Researcher: The target is a glyoxalase/fosfomycin resistance/dioxygenase domain-containing protein from Pseudonocardiaceae.

Target sequence: MTVVTIPILPSPDLDATARFYATLGFTTQERHPEYLLASRPDGAELHFYEQEKVDPKTDAGGCYLRFTSATEARSLHETWSALSLDGARLDAPVETDYGLLEFALVDPHGNLVRVGGFLGH

Starting minibinder: NKKSYKEEVKELLERAKKQYEKGNLEIAAAYGMIAGFIEEAPNNPKLRKALAEHLEQVKKLEKKQ

Folding the sequences together gives this model.
């Protein structure tokens, strides 16, 4: 039996969101007038709904992408850090004292995509 | 006492470390995740409400350990 959970994040411009997440390796699975479905080969799926105004300080959404290992998370960071991510912020990875390597991506509309992976795998 | 979000983050990271030392890797990751979102978006009311609800669930799981 398989269940998946899919984060649903706001976007004021679904076409801009689709273009941005394409640079991160997502492909558009479906694009509807007010809704966008995007996925990566590693199995990450994100959906977006249209919201006319998204104040990045107060209205943005968030999700957490957790890999089994820190190696995978660091590899993703290396891939993303080589990109031109205009309008976005990519923070450096941190090896925490609670067993994870973690970093954050903030997309151009303020959505918080945190990434982690267990150290010691 | 009125608690700043930075004190809240510190307390959650301490909980994460203690759970990690006990071998409770999923609970440690959950506390760390909540702390990270609070630190990055302390004034986002939708996220703070969702994080508060999630924190209560994580604390219940900790008590069952």
């Amino acid at each position: 039996m398989t269940v998946v959970t899919i984060p649903i994040l706001p976007s004021p411009d679904l076409d801009a969101t689709a273009r941005f997440y394409a640079t991160l390796g997502f492909t558009t699975q479906e694009r509807h007038p007010e809704y966008l479905l995007a996925s990566r080969p590693d199995g990450a799926e994100l959906h977006f709904y249209e919201q006319e105004k998204v104040d990045p300080k107060t209205d943005a959404g968030g999700c957490y992408l957790r890999f089994t290992s820190a190696t995978e998370a660091r590899s993703l960071h290396e891939t993303w850090s080589a990109l031109s991510l205009d309008g976005a912020r990519l923070d450096a990875p941190v090896e925490t004292d609670y067993g994870l390597l973690e970093f954050a991506l903030v997309d151009p509309h303020g959505n918080l995509v945190r990434v982690g992976g267990f150290l010691g795998h | 006492n009125k608690k700043s979000y930075k004190e809240e983050v510190k307390e959650l990271l301490e909980r994460a470390k203690k759970q990690y030392e006990k071998g409770n890797l999923e609970i440690a990751a959950a506390y760390g995740m909540i702390a990270g979102f609070i630190e990055e978006a302390p004034n986002n009311p939708k996220l703070r409400k969702a994080l508060a609800e999630h924190l209560e669930q994580v604390k219940k799981l900790e008590k069952k350990q």

Modeller: Every structure and binding outcome here is computed by a prediction model, not measured.

Researcher: The first trial makes the substitutions K17Y, L25F and F37W in the binder. How does it fare?

Modeller: It is predicted to bind far worse, so the starting design stays. In that design, binder K17 forms a salt bridge with target D97, L25 grazes target F118, and F37 lies against target G62, C63, Y64, L112 and R114. Tyrosine gives up the charge, and tryptophan may be too bulky for the space F37 fills. The variant has no reliable placement on the target, so both explanations are tentative.

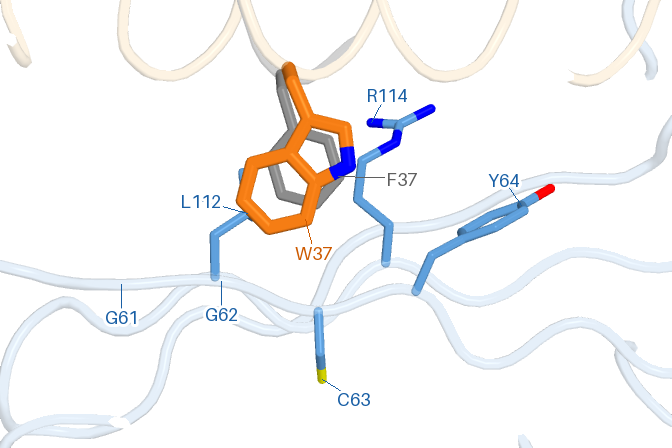
Binder F37W near target G62, C63, Y64, L112 and R114, with the old side chain gray, the new one orange and target residues blue. Each close-up shows one of several predicted models, with close polar atoms joined by dashes; the text goes by what most predictions agree on, which may be fewer bonds.

Researcher: What about E40I, P45E and L47A?

Modeller: A large predicted loss, again without a trustworthy pose. Binder E40 sits against target L112, close to the like charge of target D91. Isoleucine would remove that repulsion, but the other substitutions alter helix 3, where binder P45 meets target T58 and L47 meets target G61. Their effects cannot be separated.

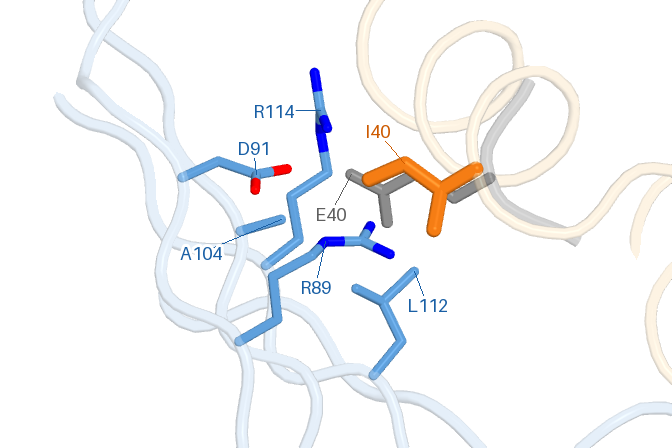
Binder E40I beside target R89, D91, A104 and L112.

Researcher: And Y20L, F37P and N44W?

Modeller: That ranks far worse, and the complex is too uncertain to read. Binder Y20 originally covers target Y98 and G99, while N44 touches target T58 and hydrogen-bonds to the backbone of A60. Both change shape considerably. Proline at binder position 37 also removes a well-packed ring and probably distorts helix 2.

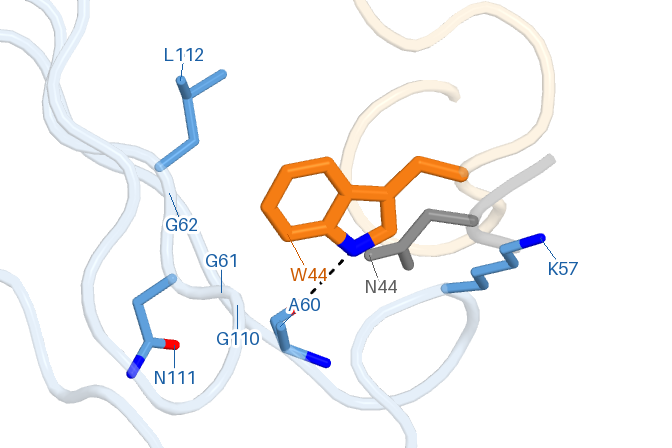
Binder N44W near target K57, A60, G61 and L112.

Researcher: How do K17R, Y20F and N44Q compare?

Modeller: Predicted affinity is lower, so the start remains the best design so far. Binder F20 and Q44 keep their predecessors' contacts. R17 still touches target D97 but forms no salt bridge, and binder P45 loses contact with target T58. Either loss could contribute, and keeping a positive charge does not guarantee keeping an ion pair.

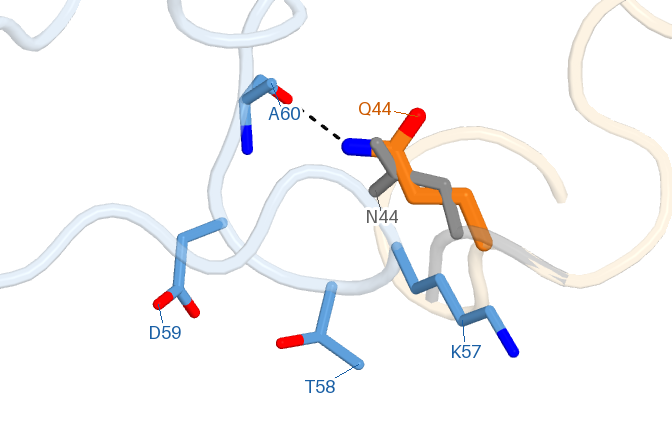
Binder N44Q beside target K57, T58, D59 and A60.

Researcher: What happens with G32I, E40W and L47H?

Modeller: They are expected to hurt badly, and no dependable pose emerges. Binder G32 only brushes target Y98 and E102, and there may be little room for isoleucine. Tryptophan adds bulk where binder E40 meets target L112, and histidine puts a polar ring where L47 meets target G61. Crowding is plausible but unconfirmed.

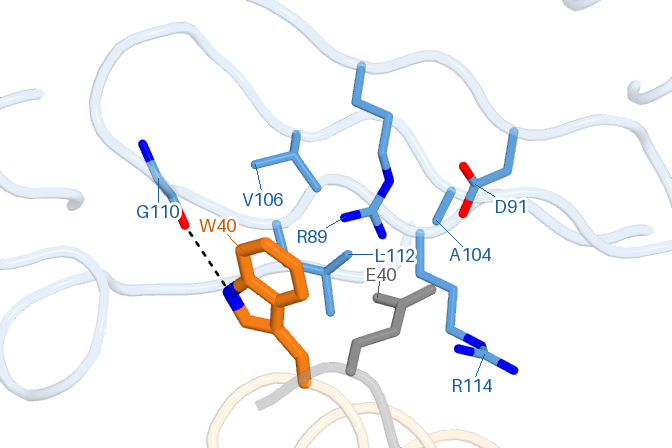
Binder E40W near target D91, A104, V106 and L112.

Researcher: What do E40Y, A41M and N43E do?

Modeller: This design is predicted to bind better and becomes the best design so far. Binder Y40 replaces the repulsion from target D91 with a hydrogen bond, and it rests against target A104, V106 and L112. In the binder's loop, A41 had no lasting contact, but M41 reaches target A60 and L112. N43 only skimmed the target, whereas E43 forms a salt bridge with target K57. Binder M33 also gains a backbone hydrogen bond to target R114. Each new side chain seems to suit its neighbours, so none earns sole credit.

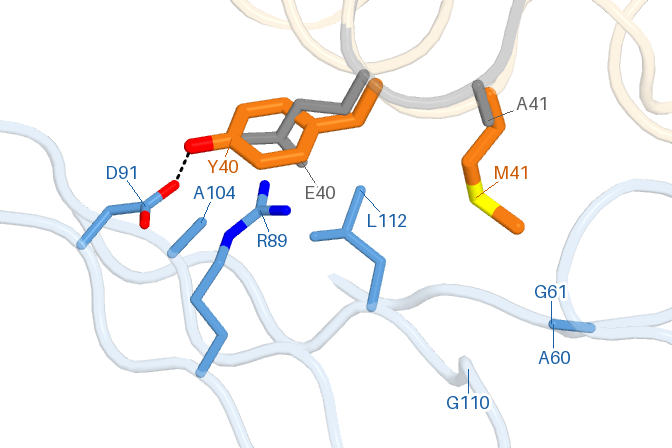
Binder E40Y and A41M near target A60, D91, A104 and L112.

Researcher: Building on that design, what about K17Y, E26K and E43K?

Modeller: Predicted affinity is much lower. Binder Y17 touches target D97, as K17 does. The charge reversals, though, remove the salt bridges from binder E26 to target R66 and from binder E43 to target K57. Lysines facing these positive residues are a likely cause.

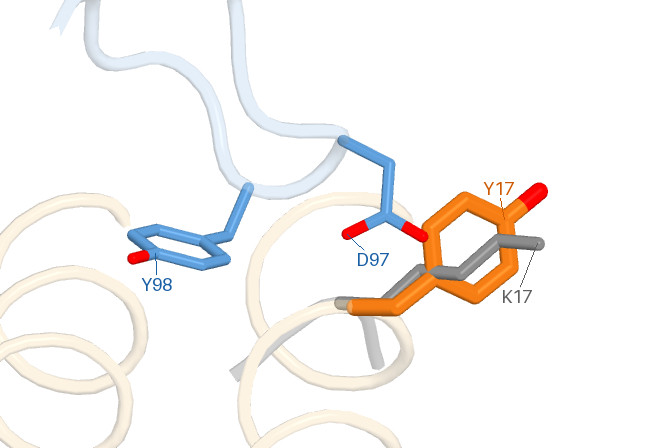
Binder K17Y beside target D97 and Y98.

Researcher: And F37Y, Y40F and P45A?

Modeller: They rank far worse. Binder Y37 gains a hydrogen bond to the backbone of target C63 but stops packing against target Y64 and R114. F40 loses its hold on target D91 and V106, and A45 no longer reaches target T58. Binder G32 gains a backbone hydrogen bond to target R114, while the pairing of binder E43 with target K57 disappears. The new bonds apparently cannot offset these losses.

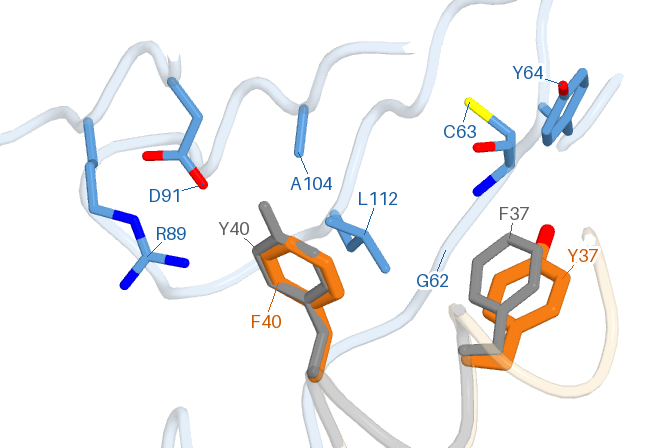
Binder F37Y and Y40F near target C63, Y64, D91 and L112.

Researcher: How about Y40M with M41F?

Modeller: The pair brings a large predicted loss. Binder M40 touches target R89, V106 and L112 but gives up D91 and A104, while F41 keeps the contacts of M41. Elsewhere, binder L25 reaches target F118, but M33 loses its bond to target R114, F37 leaves target Y64 and P45 leaves target T58. These scattered changes suggest that the binder sits differently.

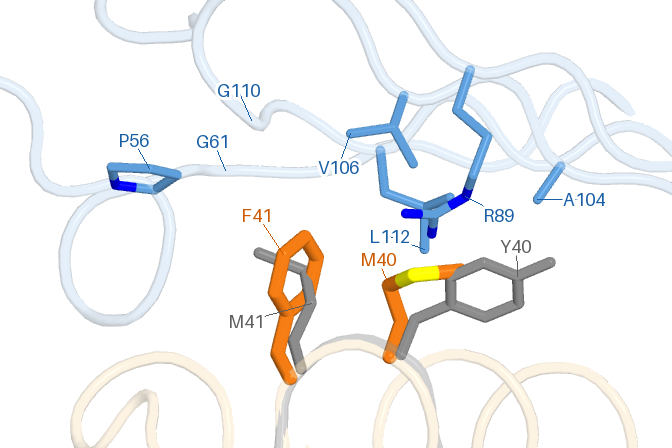
Binder Y40M and M41F near target R89, A104, V106 and L112.

Researcher: What comes of Y20W, M33L and Y40F?

Modeller: That design is predicted to bind much worse. Binder W20 adds target D97 to its contacts, and L33 keeps those of M33. F40 stays against target A104 and L112 but again loses V106 and the hydrogen bond to D91. This points to the tyrosine hydroxyl, although Y40F comes with other substitutions both times.

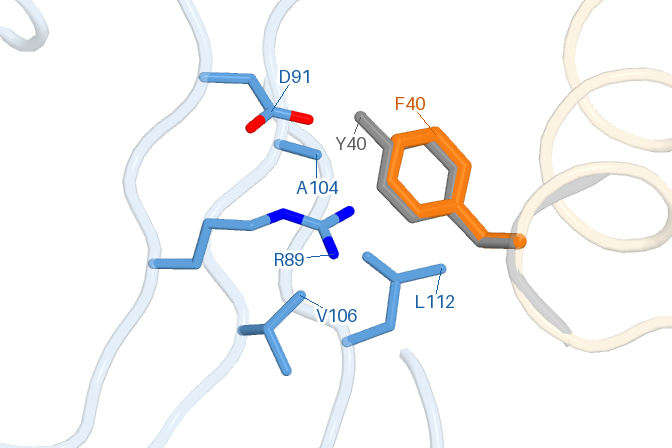
Binder Y40F beside target D91, A104, V106 and L112.

Researcher: And Y40H, M41A and N44S?

Modeller: They are expected to hurt. Binder H40 hydrogen-bonds to the backbone of target G110 instead of to D91, and S44 to the backbone of target T58 instead of A60. A41 no longer reaches target A60 or L112. Binder L25 and A29 gain packing on target F118 and L100, respectively, but M33, F37 and E43 all lose contacts. The smaller side chains seem to fill this region less well.

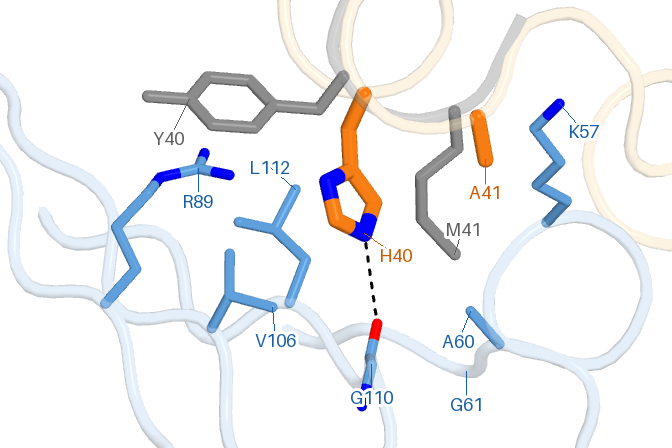
Binder Y40H and M41A near target A60, V106, G110 and L112.

Researcher: What is the result of A30E and L47M?

Modeller: A predicted gain, making this the best design so far. The contacts do little to explain it. Binder position 30 has no lasting target contact before or after, and position 47 goes from none to a faint touch on target G61 and G62. The salt bridge from binder E26 to target R66 even disappears, so it seems dispensable.

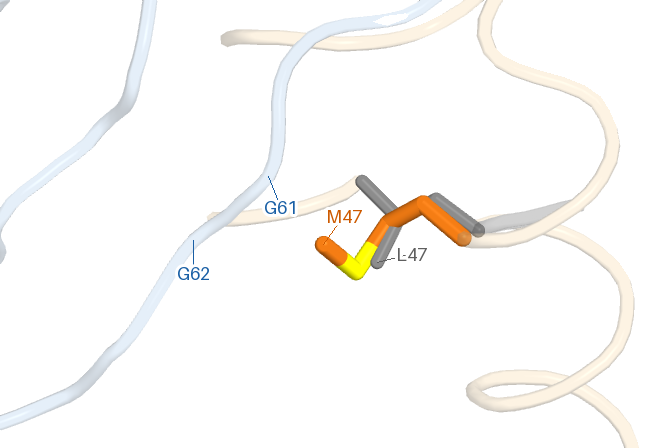
Binder L47M near target G61 and G62.

Researcher: From there, what about A29I, M41K and E43P?

Modeller: They rank far worse, with no credible pose. Binder A29 sits against target F118, where isoleucine may not fit. M41 lies on target A60, G61 and L112, an uncharged patch that probably suits lysine poorly. E43 only grazes target K57 and T58 in the best design so far, but proline could reshape the binder's loop.

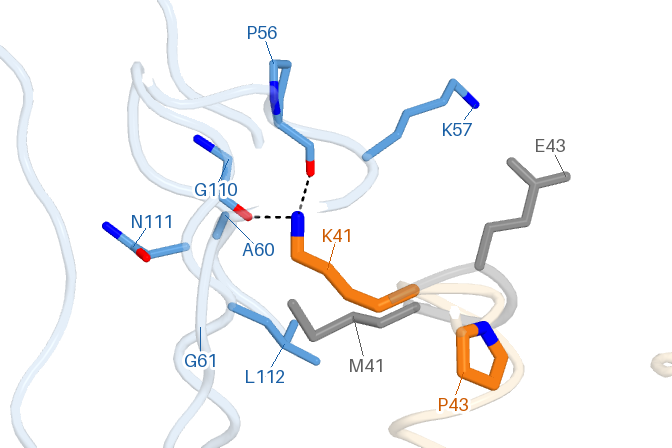
Binder M41K and E43P near target K57, A60, G61 and L112.

Researcher: How do K17R and M33L do together?

Modeller: Predicted affinity is lower, although the contacts look the same. Binder R17 still touches target D97, and L33 keeps both the packing on target Y64 and the backbone hydrogen bond to R114. Branched leucine might fit less comfortably than flexible methionine, but arginine could equally be responsible.

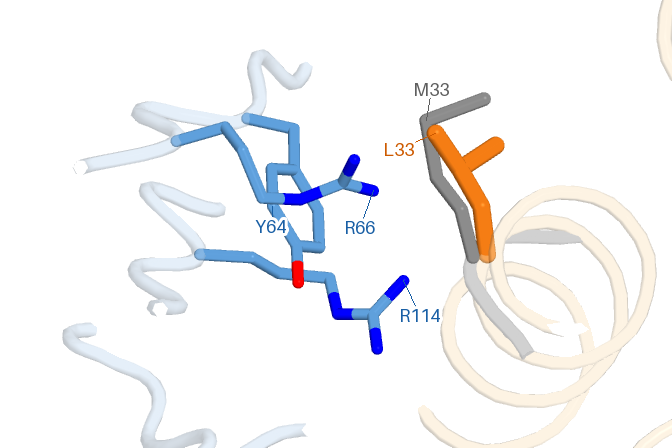
Binder M33L beside target Y64, R66 and R114.

Researcher: And A50K alone?

Modeller: It is expected to help and is carried into the best design so far. Neither alanine nor lysine at this helix 3 position keeps contact with the target. The gain belongs to this substitution, but direct contacts do not explain it. An effect on the binder's own structure or charge is possible.

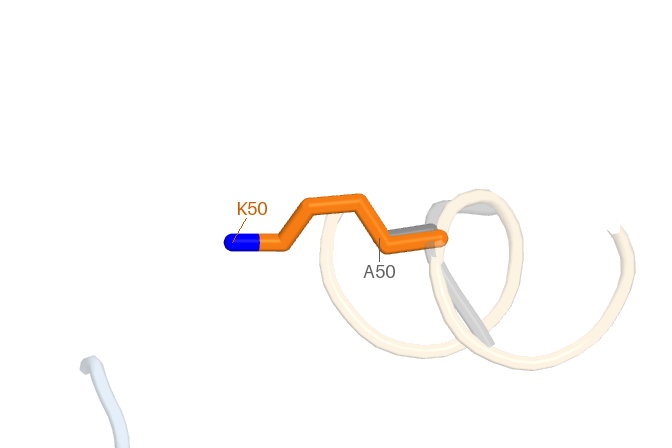
Binder A50K, with no target residue close enough to draw.

Researcher: What about F37W, Y40L and N44D?

Modeller: A large predicted loss, and the binder's placement becomes unreliable. Tryptophan again replaces the well-packed binder F37. Leucine cannot make the hydrogen bond from binder Y40 to target D91, and aspartate lacks the amide that N44 probably offers to the backbone of target A60. Any of these could matter.

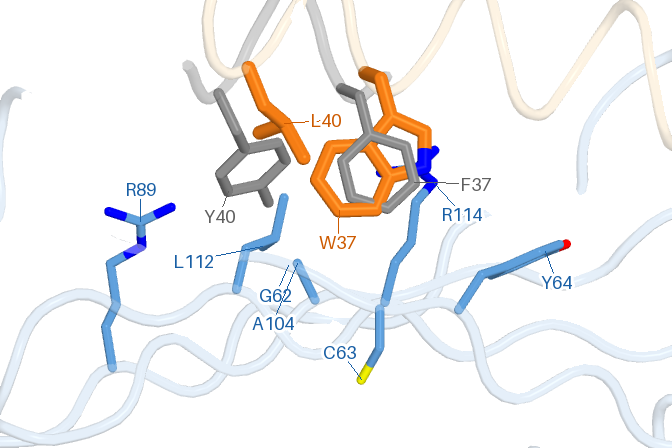
Binder F37W and Y40L near target C63, Y64, A104 and L112.

Researcher: How does K64Q fare?

Modeller: It ranks about the same and is not kept. Binder position 64, at the end of helix 3, makes no lasting target contact with either side chain, which fits the lack of effect.

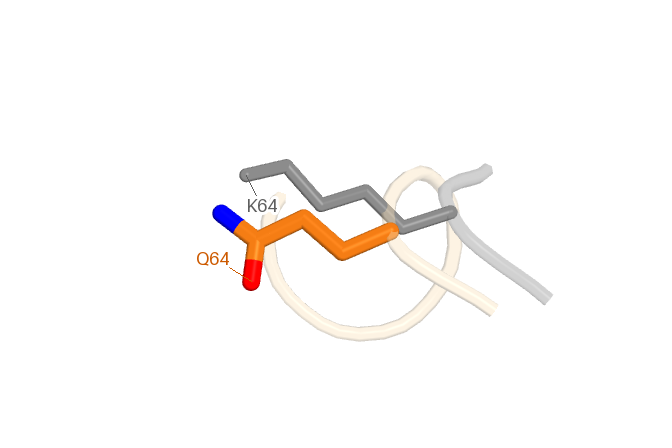
Binder K64Q, with no target residue near enough to show.

Researcher: And Q19N?

Modeller: Predicted affinity is essentially unchanged, so binder Q19 stays. Neither amide at this helix 1 position engages the target, and shortening the side chain seems to matter little.

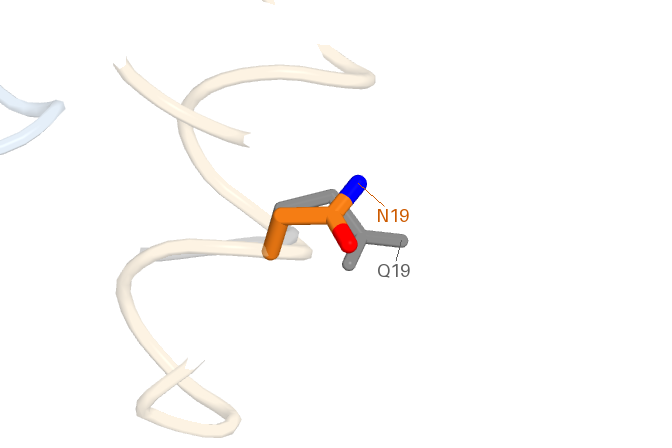
Binder Q19N, with no target residue within drawing range.

Researcher: Which design is best overall?

Modeller: The one carrying A30E, E40Y, A41M, N43E, L47M and A50K. It is predicted to bind far better than the start, and its modelled interface is confident.

Final sequence: NKKSYKEEVKELLERAKKQYEKGNLEIAAEYGMIAGFIEYMPENPKMRKKLAEHLEQVKKLEKKQ

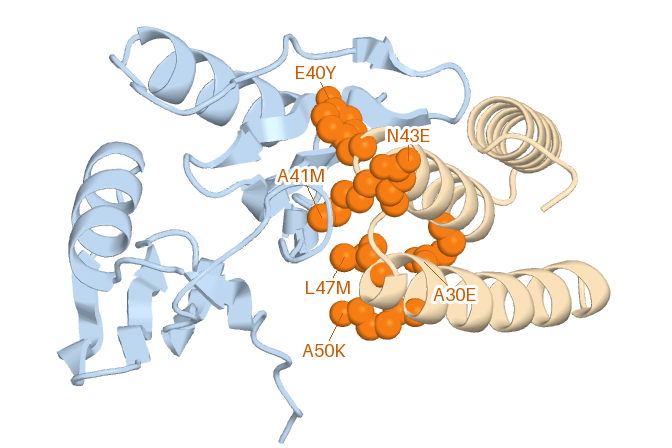
The whole final complex, with the target pale blue, the binder pale orange and side chains that differ from the start as orange spheres.

Researcher: What does this target want from a binder?

Modeller: The predictions favor a nonpolar core on helix 2, with binder F37 against target G62, C63, Y64, L112 and R114, M33 against target Y64, and a small A29 against target F118. At binder position 40 they favor tyrosine, whose ring covers target A104 and L112 while its hydroxyl bonds to D91.

In the binder's loop, they favor nonpolar M41 on target A60, G61 and L112, acidic E43 facing target K57, and the N44 amide by the backbone of target A60, followed by P45 against target T58. On helix 1, binder L13, A16 and Y20 gather around target Y98, with K17 beside target D97. Binder E30, M47 and K50 accompany predicted gains despite little or no contact.

The predictions argue against replacing binder F37 or Y40, putting lysine opposite target K57 or R66, and introducing proline into helix 2 or the loop. Most substitutions come in groups, so these preferences for individual positions remain inferences.